The target is a STAS-like domain-containing protein from Bacteroidota.

Target sequence: MILNISTVINQSNAISHSDGLRLYDYVITNLKGKDFILSFGGINRVSTAFLNASIGKLFVDGYFSESFIDKTSTKEIILKKIESVISNAKNPDIYNQAVNDAQQFC

Starting binder sequence: SNSSFFGMSENQITYAILMEKASELKKRIRKALKKAKKKKKIRQLKRLLRLVEEMEDKMIEHEDQMDAKILGIYAKSLKNFFKELDEIKAQ

The predicted pose of the binder on its target:
Amino acid sequence: MILNISTVINQSNAISHSDGLRLYDYVITNLKGKDFILSFGGINRVSTAFLNASIGKLFVDGYFSESFIDKTSTKEIILKKIESVISNAKNPDIYNQAVNDAQQFC
Amino acid sequence: SNSSFFGMSENQITYAILMEKASELKKRIRKALKKAKKKKKIRQLKRLLRLVEEMEDKMIEHEDQMDAKILGIYAKSLKNFFKELDEIKAQ
């Protein structure tokens, strides 16, 4: 099954953290335990804030691997961001310190 | 959840918070546009929305190069945009 991110978030820009959580929630609710491919077709812009909240979180929770991305339709700059997000997700000890620092900023 | 910031540096987390605030601001501007009836207010809101979108594009383009100084500039710009929205809505 191919899941169009632009359809799930009803937008062509995948920018905010909360939009990333919407994609996460959709996958967990509808695709848990199923085979799926995420497509960035129709997505013009992506931020690492979105990717961490969606792909990063899915990876950490055990619902995702890099093979679940449609790489043929995805811009090189987006693929590099995804690689960075997955690489960071493999280093769990960094996460707790970074979250504490962000809460102080707000 | 806390796992959504997994593996991010302090600057990357700040960047994500600012992008979330920009998204909230755009939603508020669009909501105000649906209510606006005066041409001047509609023009001001559309200009403000364009400025926020332009800032987002610059932040995305340079996200690998964000340091605390640059993030502070964007935080200040966002603060001013929220204030401008409030002023427009009060008209």

All structures and binding outcomes described here were predicted by computation, and none was measured in an experiment.

The first design carried the binder mutation E63Y, and its predicted affinity was lower than that of the starting sequence, the initial baseline. The mutation replaced a negatively charged loop residue with a neutral aromatic one. Neither binder could be placed on the target with confidence, so no particular contact could account for the decline.

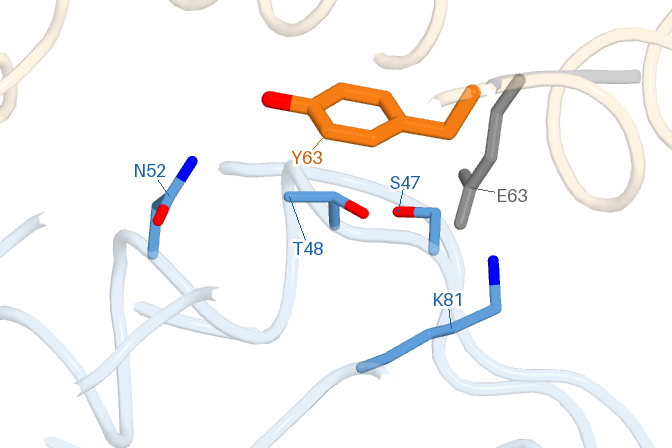
E63Y near target S47, T48, N52 and K81, with the old side chain in gray, the new one in orange and target residues in blue. In every panel, a dashed line is a polar contact in that particular model; the description keeps to bonds found in a majority of the models.

E20W + E63Y was also predicted to be deleterious. This design paired the same tyrosine with a bulky tryptophan in helix 1, removing another negative charge. Its position on the target remained uncertain, and since E63Y had been unfavorable alone, the tryptophan could not be singled out as the cause.

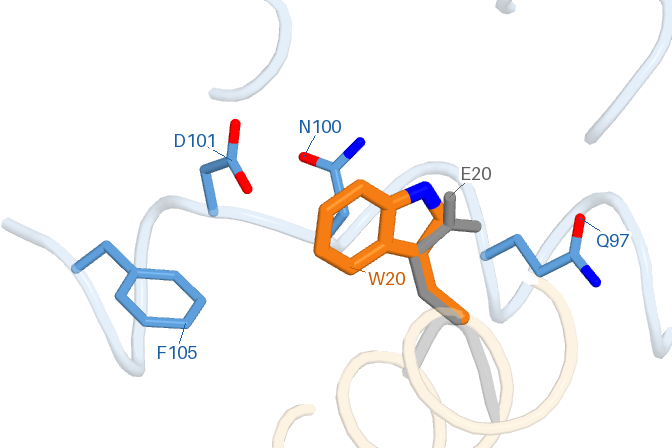
E20W in superimposed binders, with target Q97, N100, D101 and F105.

With F6T + E56D, predicted binding was essentially unchanged. A loop phenylalanine became a small polar residue, while an acidic side chain in helix 2 was shortened but kept its charge. No reliable interface emerged, and the starting sequence remained the baseline.

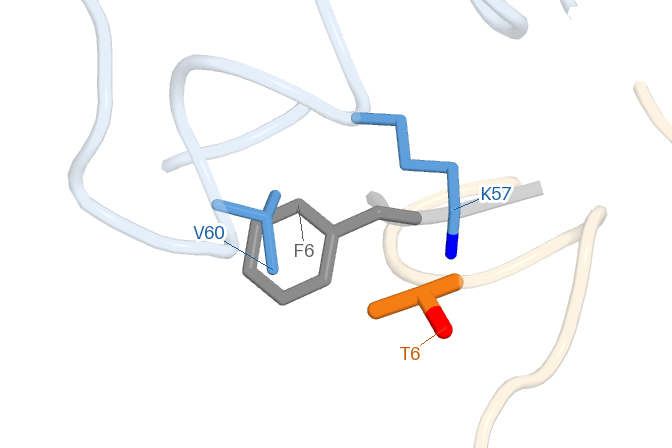
F6T in superimposed binders, with target K57 and V60.

F5W was predicted to be neutral. Tryptophan preserved the aromatic character of this loop position and enlarged its surface, but the model still found no convincing way to dock the binder.

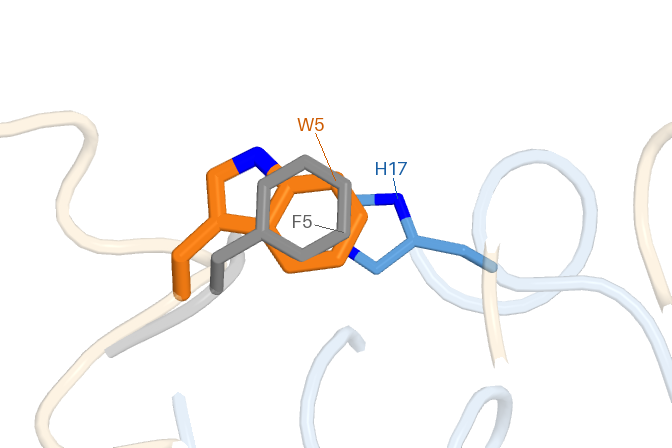
F5W in superimposed binders, with target H17.

The Q12F design was less likely to bind, by the model. Exchanging a polar amide in helix 1 for an aromatic ring can help when the ring finds a complementary nonpolar surface. Here no dependable contacts were available to show what either side chain faced.

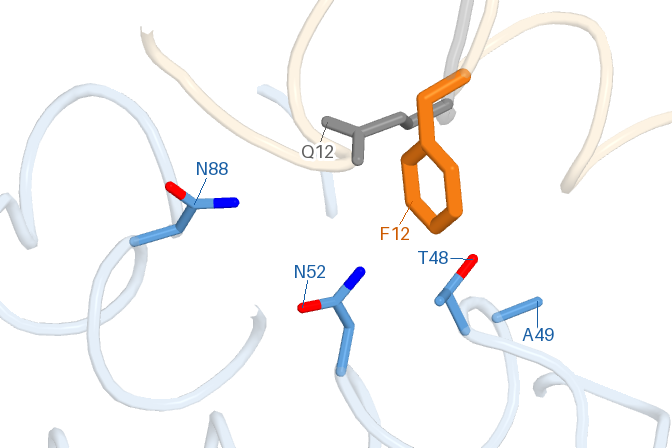
Q12F with target T48, A49, N52 and N88.

Predicted affinity was lower with E20H, which replaced the helix 1 carboxylate with a largely uncharged imidazole ring. As a single mutation, it showed that glutamate was preferred over histidine here, although the binding mode was too uncertain to reveal why.

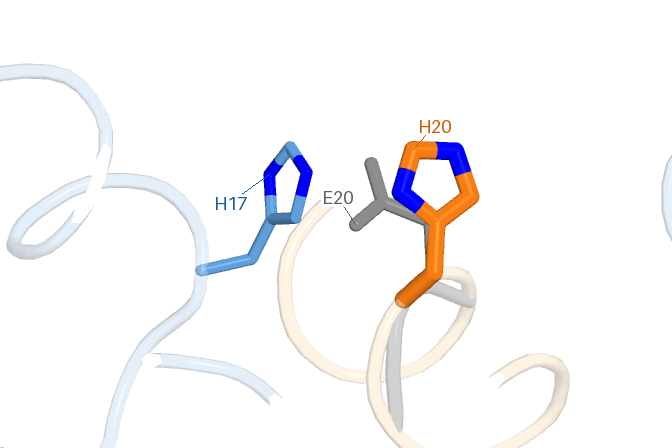
E20H in superimposed binders, with target H17.

E63P reduced predicted binding. Proline both removed the negative charge and restricted the loop backbone. Without a trustworthy model of the complex these effects could not be separated, but tyrosine and proline had now both fared worse than glutamate.

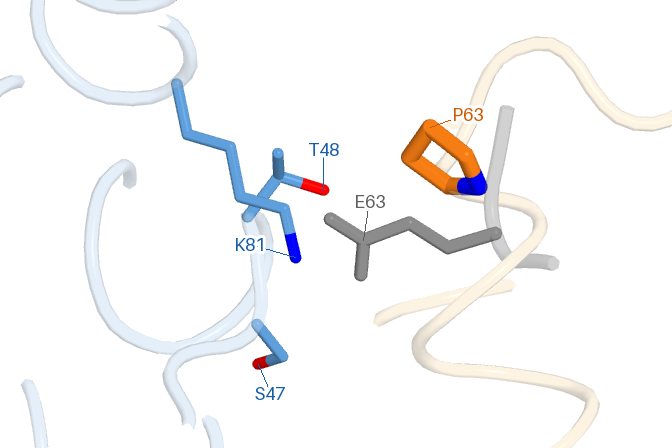
E63P with target S47, T48 and K81.

The combination M8S + E63M was predicted to be deleterious. It removed a flexible hydrophobic side chain from one loop and introduced one into another, again at the expense of E63. The docking stayed unresolved, and either mutation could have been responsible.

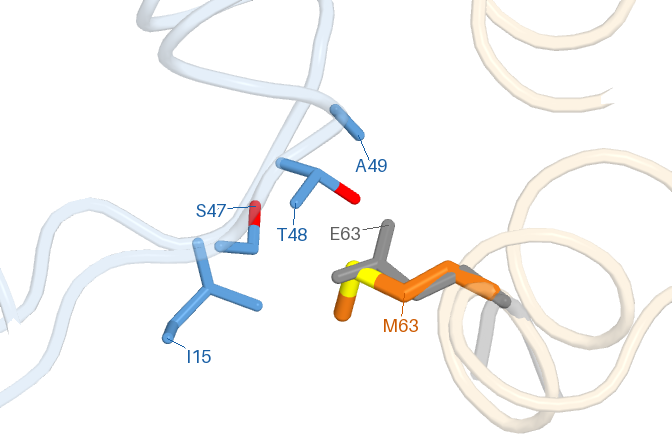
E63M in superimposed binders, with target I15, S47, T48 and A49.

E56I gave a much higher predicted affinity. The binder now adopted a well-defined position, with the new isoleucine in helix 2 packed against target I15. A charged carboxylate is costly to bury beside a hydrocarbon side chain, whereas isoleucine can make close contact and exclude water. This match probably explained the gain, and it was consistent with the lack of improvement in the earlier design containing aspartate at this position. The E56I design became the baseline.

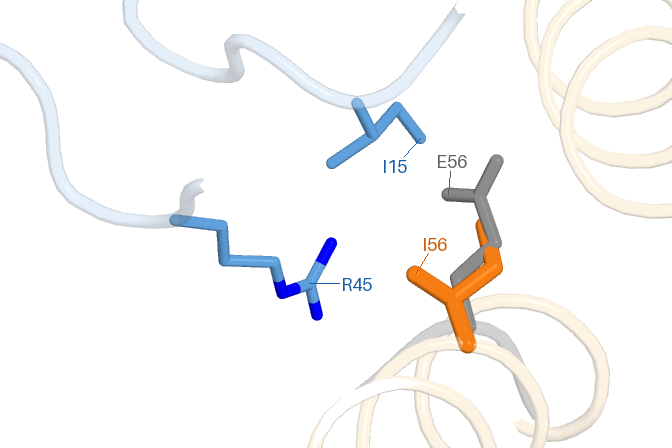
E56I with target I15 and R45.

Predicted binding was sharply reduced by I60T. In the baseline, binder I60 lay about a helical turn from I56 and rested against target R45, an arginine whose side chain offers nonpolar surface as well as charge. Threonine is branched like isoleucine, but smaller and more polar. With it the model could no longer place the binder reliably, suggesting that hydrophobic packing at position 60 helped hold the interface together.

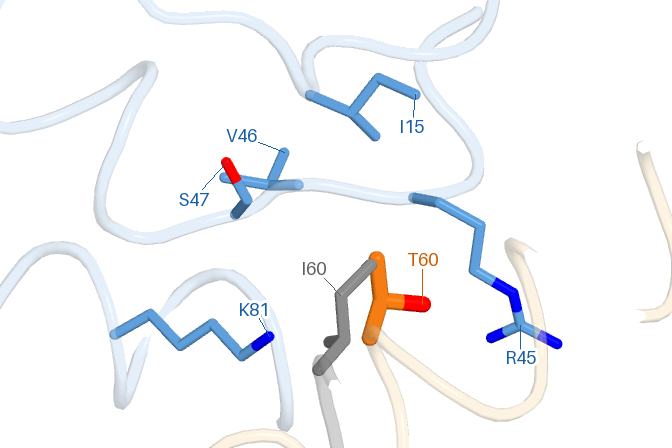
I60T with target I15, R45, V46, S47 and K81.

S23K made the binder less likely to bind, by the model. The small serine in helix 1 had sat against target I15. Lysine instead formed hydrogen bonds to target S16 and S18, packed on S16 and made a salt bridge with D19. The binder shifted, gaining backbone hydrogen bonds from its S4 and F6 to target N52 and a contact between its F5 and target A98.

The shift also separated binder K26 from the like charge of target R45, but it broke the salt bridge from binder E53 to R45 and the packing of binder I56 on target I15. The new interactions apparently did not compensate for these losses, and E56I alone remained the baseline.

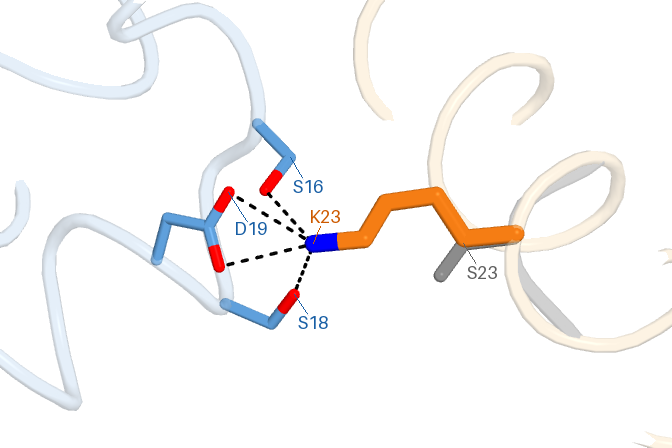
S23K in superimposed binders, with target S16, S18 and D19.

E53D was predicted to be beneficial. Both glutamate and aspartate at this helix 2 position packed against target R45 and formed a salt bridge with it, while binder K26 gained a hydrogen bond to target N13 in the mutant. Aspartate holds the same charge closer to the backbone and has fewer rotatable bonds to immobilize, which may have suited the pairing, though the similar contacts left the reason uncertain. The baseline became E56I + E53D.

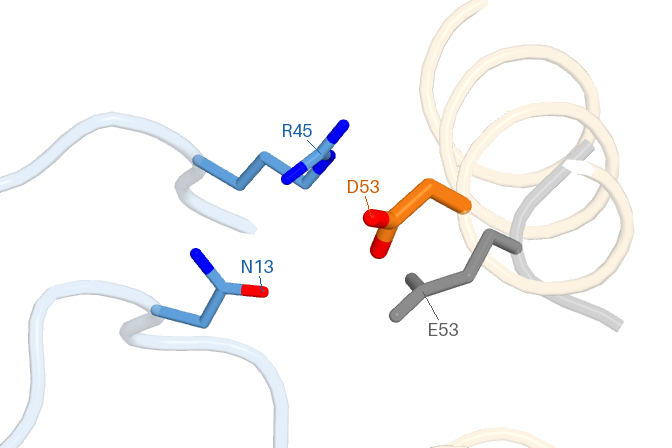
E53D with target N13 and R45.

K27R left predicted binding about the same. The lysine in helix 1 had only grazed target Q11 and D19, and arginine made no persistent contact with the target. Exchanging one positive side chain for another at the margin of the interface seemed to matter little, and the mutation was not retained.

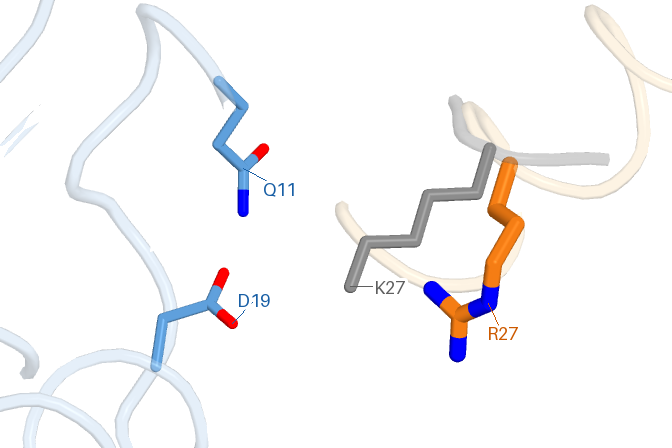
K27R with target Q11 and D19.

Predicted affinity was far lower with E63R, and the binder no longer had a well-defined position. The baseline showed what this loop glutamate contributed: it packed against target T48, hydrogen-bonded to both its backbone and its side chain, and formed a salt bridge with target K81. Arginine could not replace it as a hydrogen-bond acceptor and would bring a positive charge toward K81. A need for the carboxylate would also fit the earlier designs with tyrosine, proline or methionine here, although their contacts were unknown.

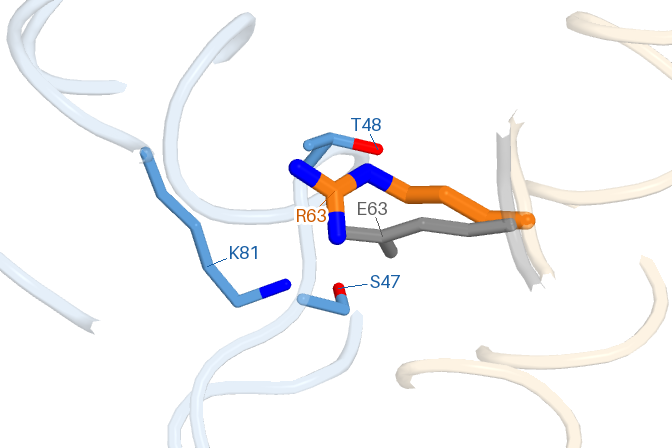
E63R with target S47, T48 and K81.

F6Y + K26F improved predicted binding. In the binder's N-terminal loop, F6 had packed against target Y95 and V99, whereas Y6 lay against V60 and I94, another nonpolar surface suited to an aromatic ring. In helix 1, K26 had hydrogen-bonded to target N13 but stood close to the positive charge of R45. Phenylalanine gave up that bond and removed the like charge, making only slight contact with either residue.

Around target R45, binder D53 exchanged its packing contact for a backbone hydrogen bond, and binder I56 gained a packing contact. Relief of repulsion and a better seat for the loop were both plausible explanations, but neither mutation was tested alone. Both were carried forward, making the baseline E56I + E53D + F6Y + K26F.

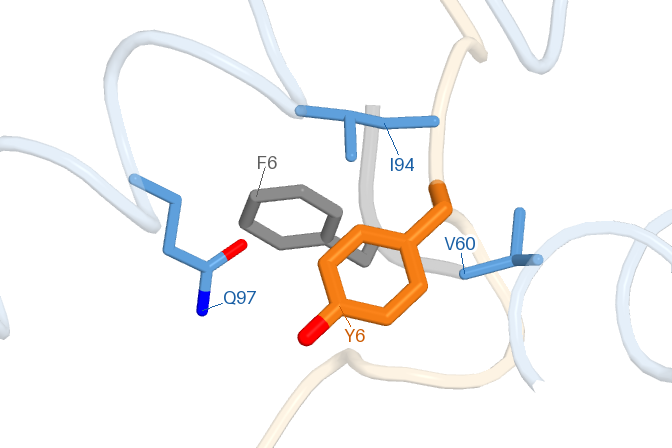
F6Y in superimposed binders, with target V60, I94 and Q97.

K27R + D57K was predicted to be strongly deleterious. In this baseline, binder K27 formed a salt bridge with target D19, close to the like charge of R22. Arginine preserved both relationships, packed on target Q11 and hydrogen-bonded to the backbone of target I9. In helix 2, the charge reversal replaced the salt bridge between binder D57 and target R45 with packing alone.

The binder moved, and its S23 gained a hydrogen bond to target Q11. However, binder M8 lost contact with target N52, and R45 lost both the backbone hydrogen bond with D53 and the packing from I56. Placing lysine beside R45 was a likely cause, although K27R had been neutral only in an earlier baseline and could have contributed.

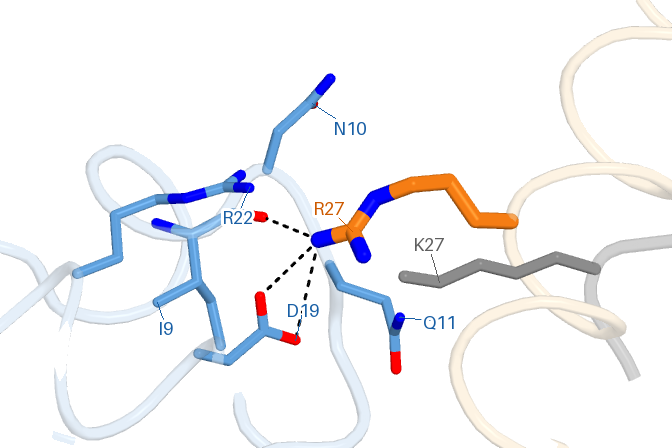
K27R with target I9, N10, Q11, D19 and R22.

The M19L + E20D design was much less likely to bind, by the model, despite two conservative changes in helix 1. Binder M19 had packed against target I15, but the shorter, branched leucine only brushed I15, S16, S47 and A49. Aspartate kept the hydrogen bonds that E20 had made to the backbone of target H17 and S18 and to the S18 side chain, yet lost the packing on S18. The binder shifted and brought its I60 against target I15. Loss of reach at both positions may have loosened the fit of the helix, even with those hydrogen bonds intact.

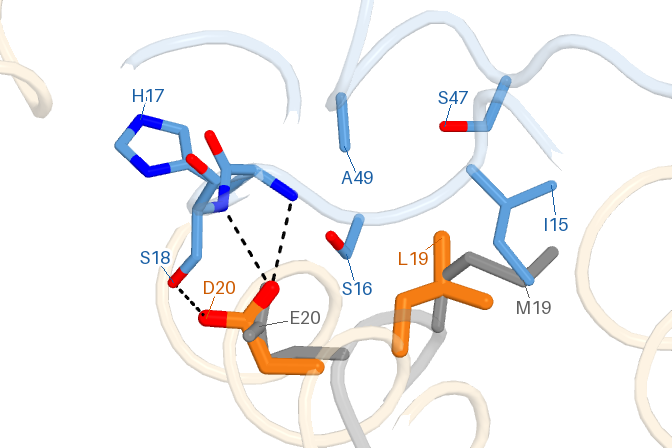
M19L + E20D with target I15, S16, H17, S18, S47 and A49.

Predicted binding was reduced with E20D + D57K. Binder D20 again kept the hydrogen bonds to target H17 and S18 without packing on S18, and binder K57 made only glancing contact with target R45 in place of a salt bridge. As the binder shifted, target H17 gained a backbone hydrogen bond with binder S4 and packing from binder A16, while the contacts of binder M8 with target N52 and binder I56 with target R45 disappeared. Both designs containing D57K had thus lost ion pairing and packing at R45, which suggested a preference for an acid at position 57 without isolating its effect.

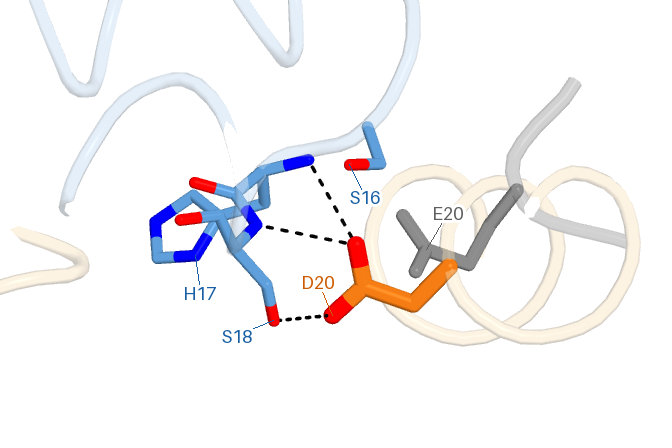
E20D with target S16, H17 and S18.

M19L + K27R had a lower predicted affinity than the baseline. This time leucine did pack against target I15, so loss of that contact could not be a general explanation for the M19L designs. Arginine retained the salt bridge to target D19, remained near R22 and added a hydrogen bond to the backbone of target I9. The binder shifted, with its E20 packing on target S16 and its S23 hydrogen-bonding to target Q11. The cost appeared to lie elsewhere, as binder M8 left target N52 and binder D53 lost its backbone hydrogen bond with target R45. Neither mutation was retained.

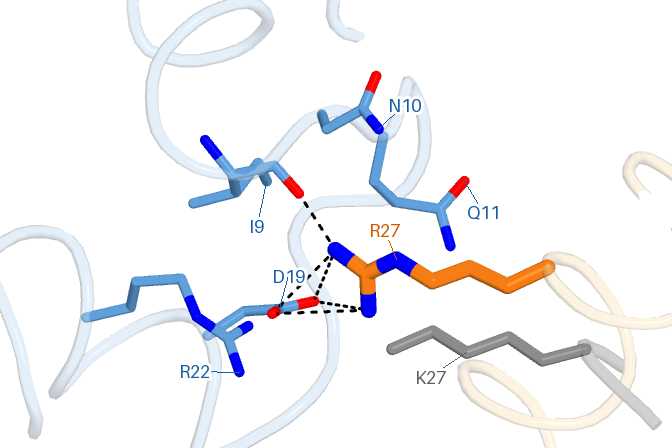
K27R with target I9, N10, Q11, D19 and R22.

The best design overall was therefore F6Y + K26F + E53D + E56I. Its predicted affinity was far higher than that of the starting binder, and its interface was modelled with confidence.

Final binder sequence: SNSSFYGMSENQITYAILMEKASELFKRIRKALKKAKKKKKIRQLKRLLRLVDEMIDKMIEHEDQMDAKILGIYAKSLKNFFKELDEIKAQ

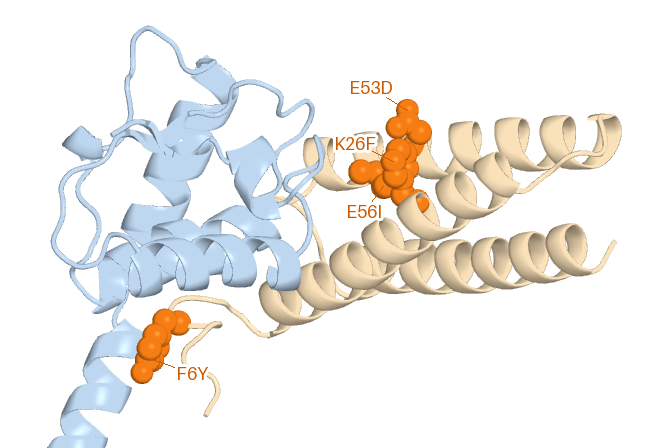
The final complex, with the target in pale blue, the binder in pale orange and the side chains that differ from the starting sequence as orange spheres.

The predictions favored a binder that covered target I15 and R45 with close packing and supplied acidic partners for R45. Isoleucine at binder positions 56 and 60 had the clearest support, with M19 and the small S23 completing the packing around I15. Aspartates at positions 53 and 57 formed the salt bridges to R45, and a neutral residue at position 26 avoided a competing positive charge.

On either side of this center, the model favored glutamate at binder position 63 for target T48 and K81, and at position 20 for target H17 and S18. Binder Y6 against target V60 and I94, binder M8 against target N52 and binder K27 paired with target D19 completed the interface, although their individual contributions were less certain.

The predictions argued against an acid at position 56, a smaller polar residue at 60, a long lysine at 23, and positive charges facing target R45 or K81. They also disfavored the paired changes that included M19L or E20D, conservative as those looked. New hydrogen bonds elsewhere did not improve predicted binding when they came with a shift that disturbed the contacts around target I15 and R45.